# Minibinder design against a DUF7673 domain-containing protein

The target was a DUF7673 domain-containing protein from Betaproteobacteria.

Target sequence: MSTTLPMQPRNVKIAVDVPVEKQEQFHRLWMQILSDEEAPINQQIRAEDAKREDVMAKGKAALFRLYGIAQGDTGQCRVIARFLAGLYNGTRFPFDLTDLRTIDGNLFEDCMSTLRMDARHCVQEVHNYFDDGGRRWENMIRDWKLETASKT

Starting binder: GPTRFERLLAAAERGPQEFMELVQFLRTRLEAIAKELGAGLTVEYNPKEPNDPRSEVLDVYESPSGSVRVTLRALRSGDRVLMIVVIQR

All structures were computed, and every verdict on binding came from a prediction about the interface, not a measurement.

## The binder's sheet and second helix

The first mutant combined the binder swaps D59E and L82E, and its predicted binding matched that of the starting design, which remained the current lead. On the second strand, the longer acid kept the hydrogen bond and packing with target H27. On the fourth, E82 still lay against target A15 but lost leucine's contact with target D17.

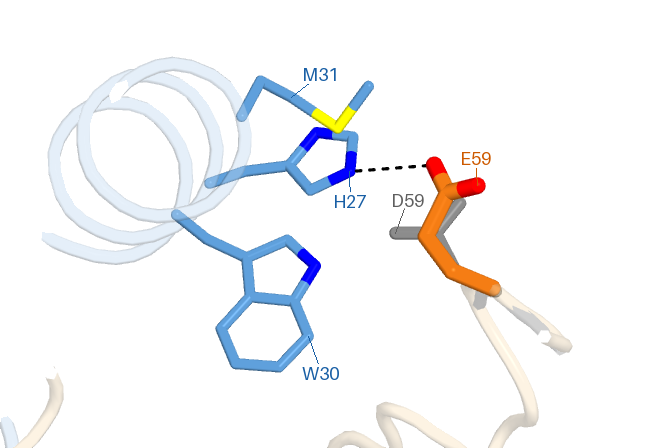
D59E beside target H27, W30 and M31, with the old side chain in gray, the new one in orange and target residues in blue. In every panel, a dashed line is a polar contact in that particular model; the text counts only contacts that most of the models share.

T42Y with L72V was neither favored nor disfavored by the calculation. The tyrosine, on the first strand, kept the backbone hydrogen bond to target A15 and added packing against target K13 and A15. On the third strand, the smaller valine still reached target W30.

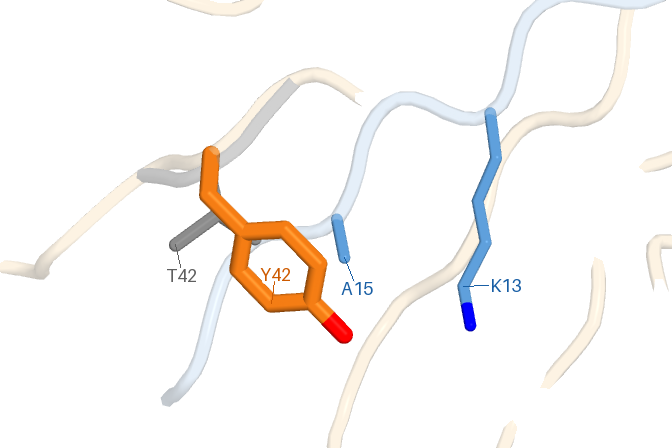
T42Y with target K13 and A15.

Pairing A32N with Q88L made no real difference in silico. In the second helix, N32 rested on target I41 and I45 as alanine had, and its amide added hydrogen bonds to target Q44 and E48. On the fourth strand, L88 touched target N11 but could not form glutamine's hydrogen bond to it.

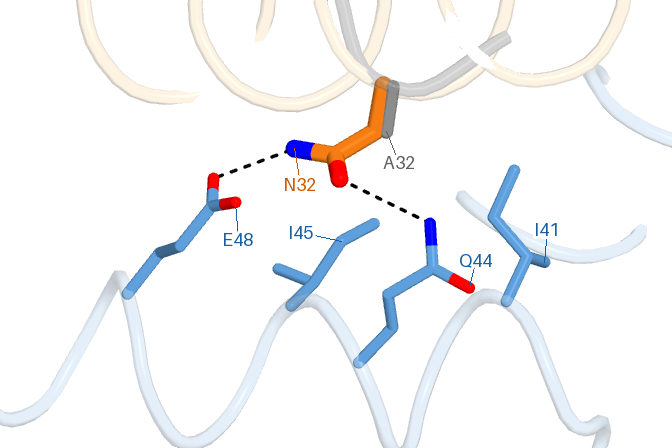
A32N among target I41, Q44, I45 and E48.

The first-strand swaps E44D and Y45M left predicted binding about level. D44 preserved the backbone pairing with target K13 and also packed against it. M45 held on to target P9 and V12 but lost the tyrosine's contact with target L5, suggesting that the ring was dispensable in this combination.

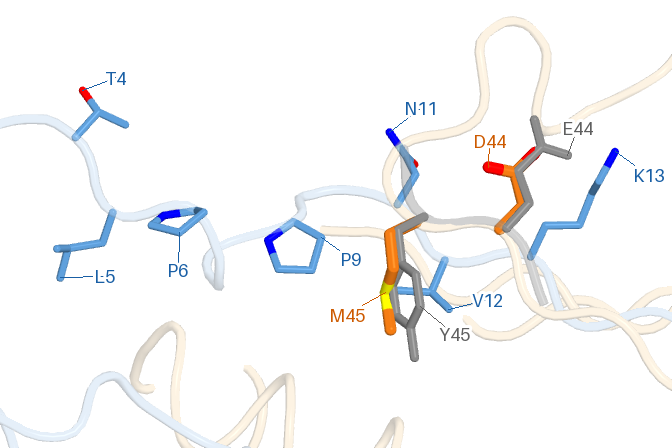
Y45M and E44D near target L5, P9, V12 and K13.

A mutant carrying R76Y and I84D performed much like the current lead in silico. Third-strand position 76 traded its contact with target V20 for packing and a hydrogen bond with target Q23. Fourth-strand D84 stayed against target K13, which gained a salt bridge to binder E44.

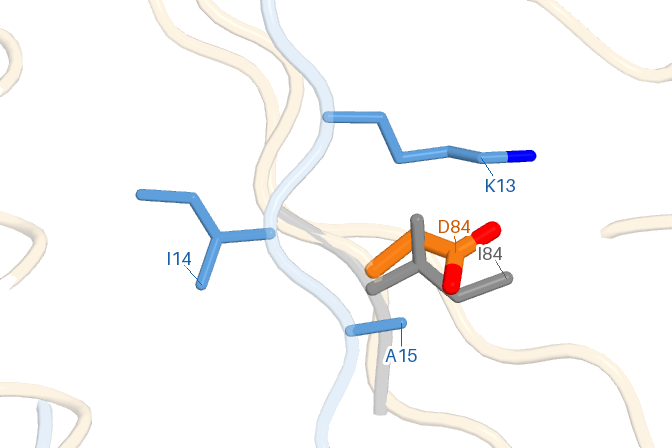
I84D alongside target K13, I14 and A15.

A32V with R80H was predicted to bind more tightly and became the current lead. The branched valine extended alanine's packing on target I41 and I45 to Q44 and E48. On the fourth strand, H80 stayed against target V18 and P19, while a hydrogen bond to target D17 replaced arginine's salt bridge and its bond to that residue's backbone. Elsewhere, binder Q24 gained contacts with target H121 and C122. Fuller packing against the target helix may have helped, but neither swap was tested alone.

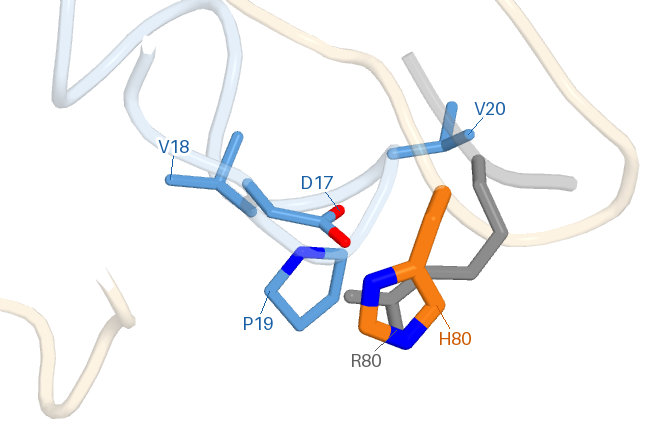
R80H next to target D17, V18, P19 and V20.

## The loops and the target's strand

T42V and R89K, made on that new lead, had little effect on predicted affinity. V42 retained the backbone bond to target A15, as tyrosine had. At the binder's C-terminus, lysine kept the backbone pairing and packing with target R10 but lost arginine's hydrogen bonds to the backbone of target Q8 and P9. Its positive charge no longer sat close to target R10, which may have offset the loss.

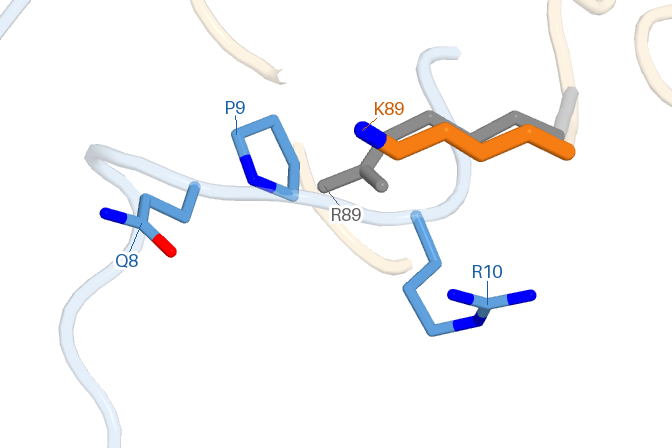
R89K with target Q8, P9 and R10.

The calculation was indifferent to the loop swaps T3A and A39S. Alanine at position 3 gave up most of threonine's contact with target D36. S39 made a hydrogen bond to the backbone of target D17, which alanine had only grazed, while binder G40 lost its own bond to that backbone.

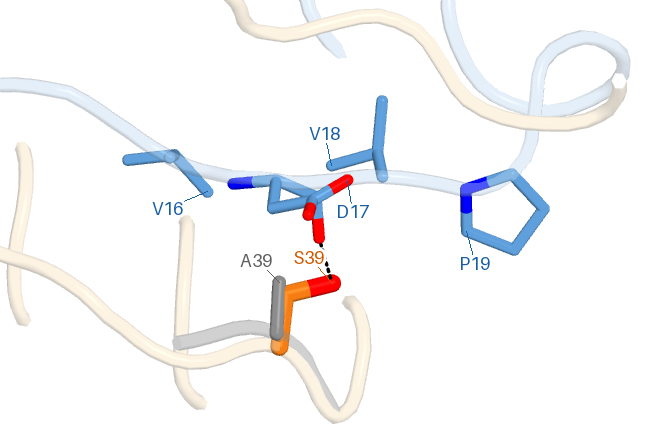
A39S near target V16, D17, V18 and P19.

L82A plus Q88N gave about as good a predicted binder as the current lead. Trimming the leucine removed its packing on target A15 and D17, and binder H80 lost its hydrogen bond to the latter. N88 settled against target N11, which glutamine only brushed in the current lead.

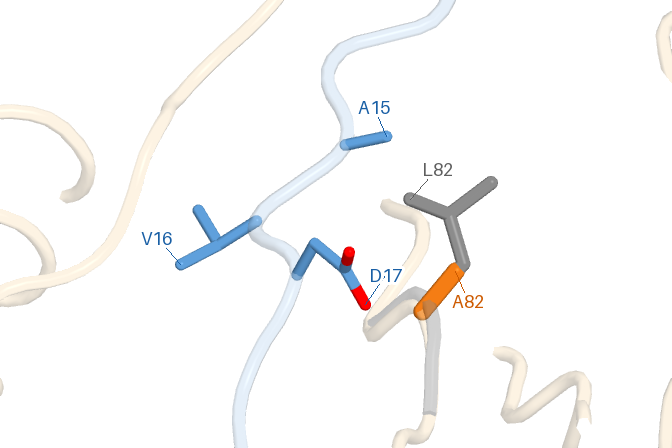
L82A beside target A15, V16 and D17.

Together, Q17E and G40N were predicted to destabilize the complex and were dropped. The contacts did not explain why: second-helix position 17 still touched target Q124, and loop position 40 kept its backbone bond to target D17. The added charge or the loss of glycine's conformational freedom could have been responsible.

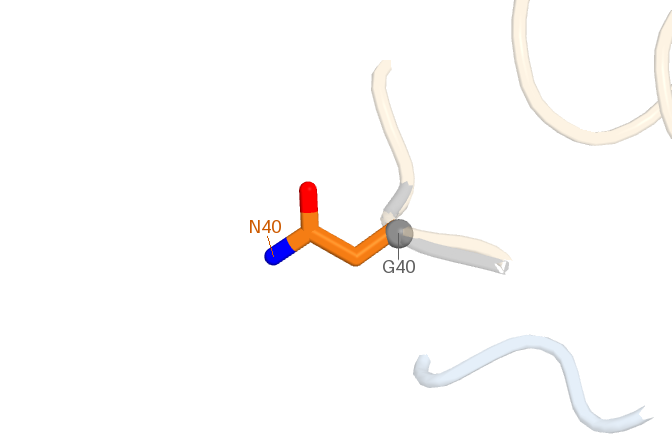
G40N, with no target residue near enough to be drawn.

With A34K and V81I, predicted binding was essentially unchanged. The lysine, in the second helix, loosened alanine's contact with target V16. On the fourth strand, the larger isoleucine kept the backbone bond to target V18 and the contact with target Q23, and added packing on target V18 and V20. The two effects may have cancelled, or both may have been small.

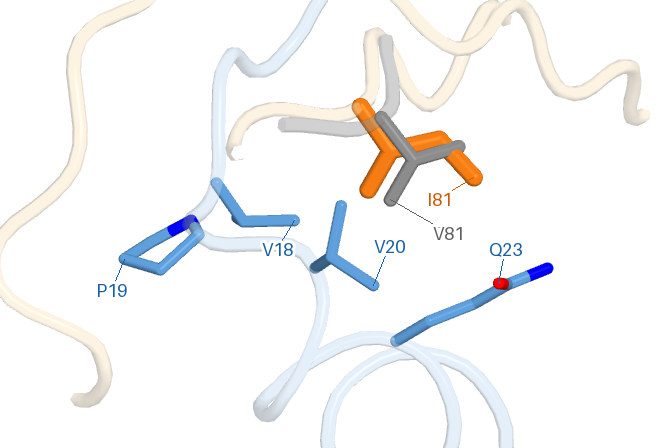
V81I with target V18, P19, V20 and Q23.

## The second helix and neighboring strands

The mutant with V32E and E44K underperformed the current lead in silico. E32 stayed on target I41 and I45 and hydrogen-bonded to target Q44, but both it and binder T28 lost contact with target E48. K44 kept the backbone bond to target K13. Each swap placed a charge near a like one on the target, E48 and K13 respectively, so repulsion at either site was a plausible cause. That would fit the earlier tolerance of neutral N32 and acidic D44 in the binder.

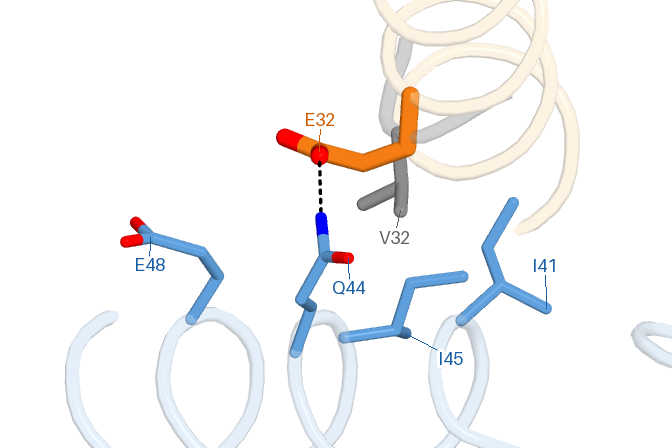
V32E among target I41, Q44, I45 and E48.

L30Q with L41Q produced a poorer predicted binder. In the second helix, L30 had packed against target I14, F26 and W30. Glutamine lost the tryptophan, although it reached target V16 and bonded to the backbone of target I14. On the first strand, Q41 gave up leucine's packing on target I14 and V16 and made only glancing contact. Polar amides probably suited this hydrophobic patch badly, though the cost could not be assigned to either swap.

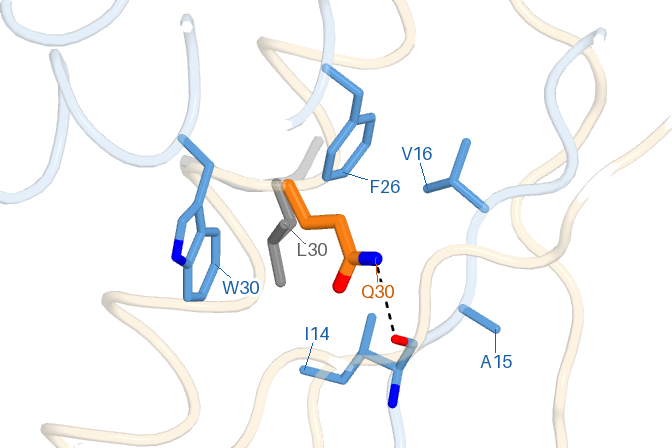
L30Q with target I14, V16, F26 and W30.

N46Q and L82K were predicted neither to stabilize nor to destabilize the complex. In the loop after the first strand, glutamine reproduced asparagine's packing on target P9 and its hydrogen bonds to the backbone of target R10 and N11. K82, like glutamate before it, touched target A15 but no longer D17.

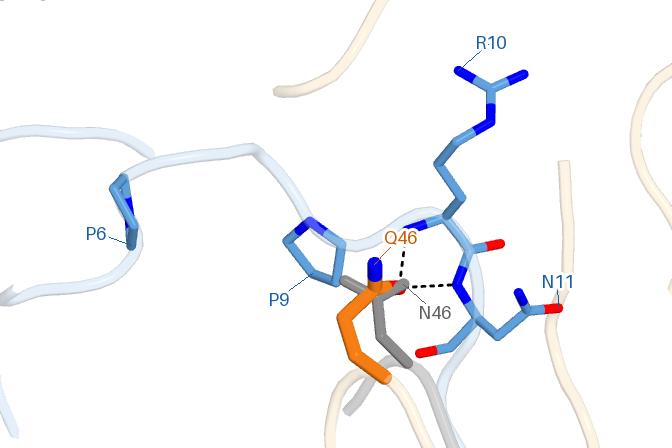
N46Q near target P6, P9, R10 and N11.

The second-helix swaps Q17V and T28I were favored by the calculation, and this mutant became the current lead. V17 kept glutamine's contact with target Q124 and added the nonpolar target V123. I28 lay against target R52, whereas threonine had touched target E48, and binder V32 also lost contact with that glutamate. Better nonpolar packing, perhaps along the arginine's aliphatic stem, was a reasonable explanation, but the two swaps were not separated.

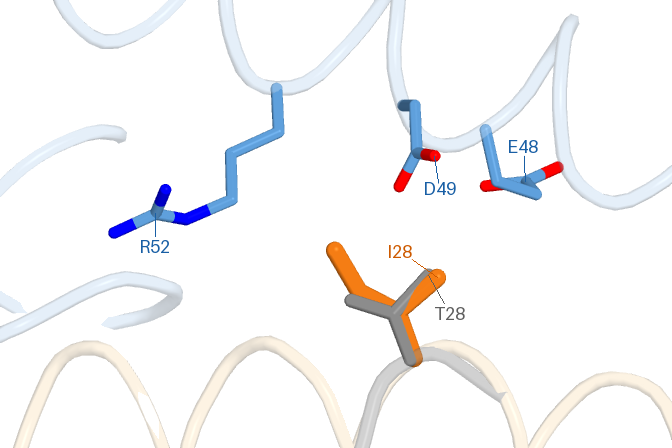
T28I beside target E48, D49 and R52.

## The whole interface

The best design overall carried Q17V, T28I, A32V and R80H. It was a far better predicted binder than the starting design, and its interface was modelled with confidence.

Final binder: GPTRFERLLAAAERGPVEFMELVQFLRIRLEVIAKELGAGLTVEYNPKEPNDPRSEVLDVYESPSGSVRVTLRALRSGDHVLMIVVIQR

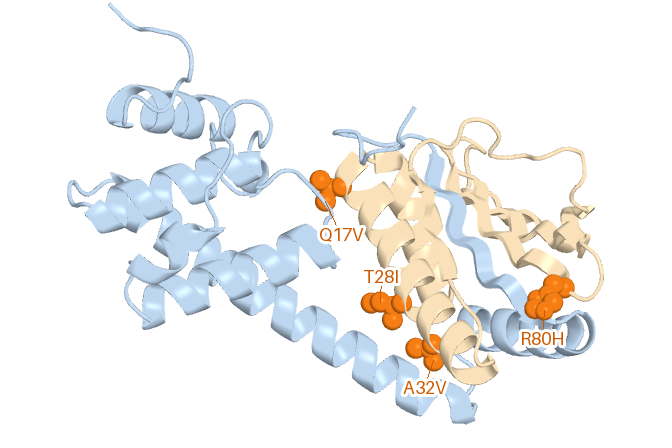
The final complex, with the target in pale blue, the binder in pale orange and the side chains that differ from the start as orange spheres.

The predictions favored a binder that paired its first and fourth strands with the target's N11 to P19 strand, through the backbone of binder positions 42, 44, 81, 83, 85 and 87. Side chains at binder positions 42, 82 and 88 varied with little predicted effect, and extra hydrogen bonds did not reliably improve a design.

Beside that sheet, the models favored hydrophobic cover for target I14, V16, F26 and W30. Binder L30 and L41 supplied it, along with I33, V43, M83 and V85, which were never varied. Along the second helix, the preferred designs had branched nonpolar side chains: valine at 17 against target V123, isoleucine at 28 against target R52, and valine at 32 against target I41 and I45, the last introduced with histidine at 80.

Because all swaps came in pairs, the cautions also applied to pairs. The predictions favored avoiding polar replacements for the binder's leucines at 30 and 41, an acid at 17 combined with loss of the glycine at 40, and an acid at 32 combined with a base at 44, near the like charges of target E48 and K13.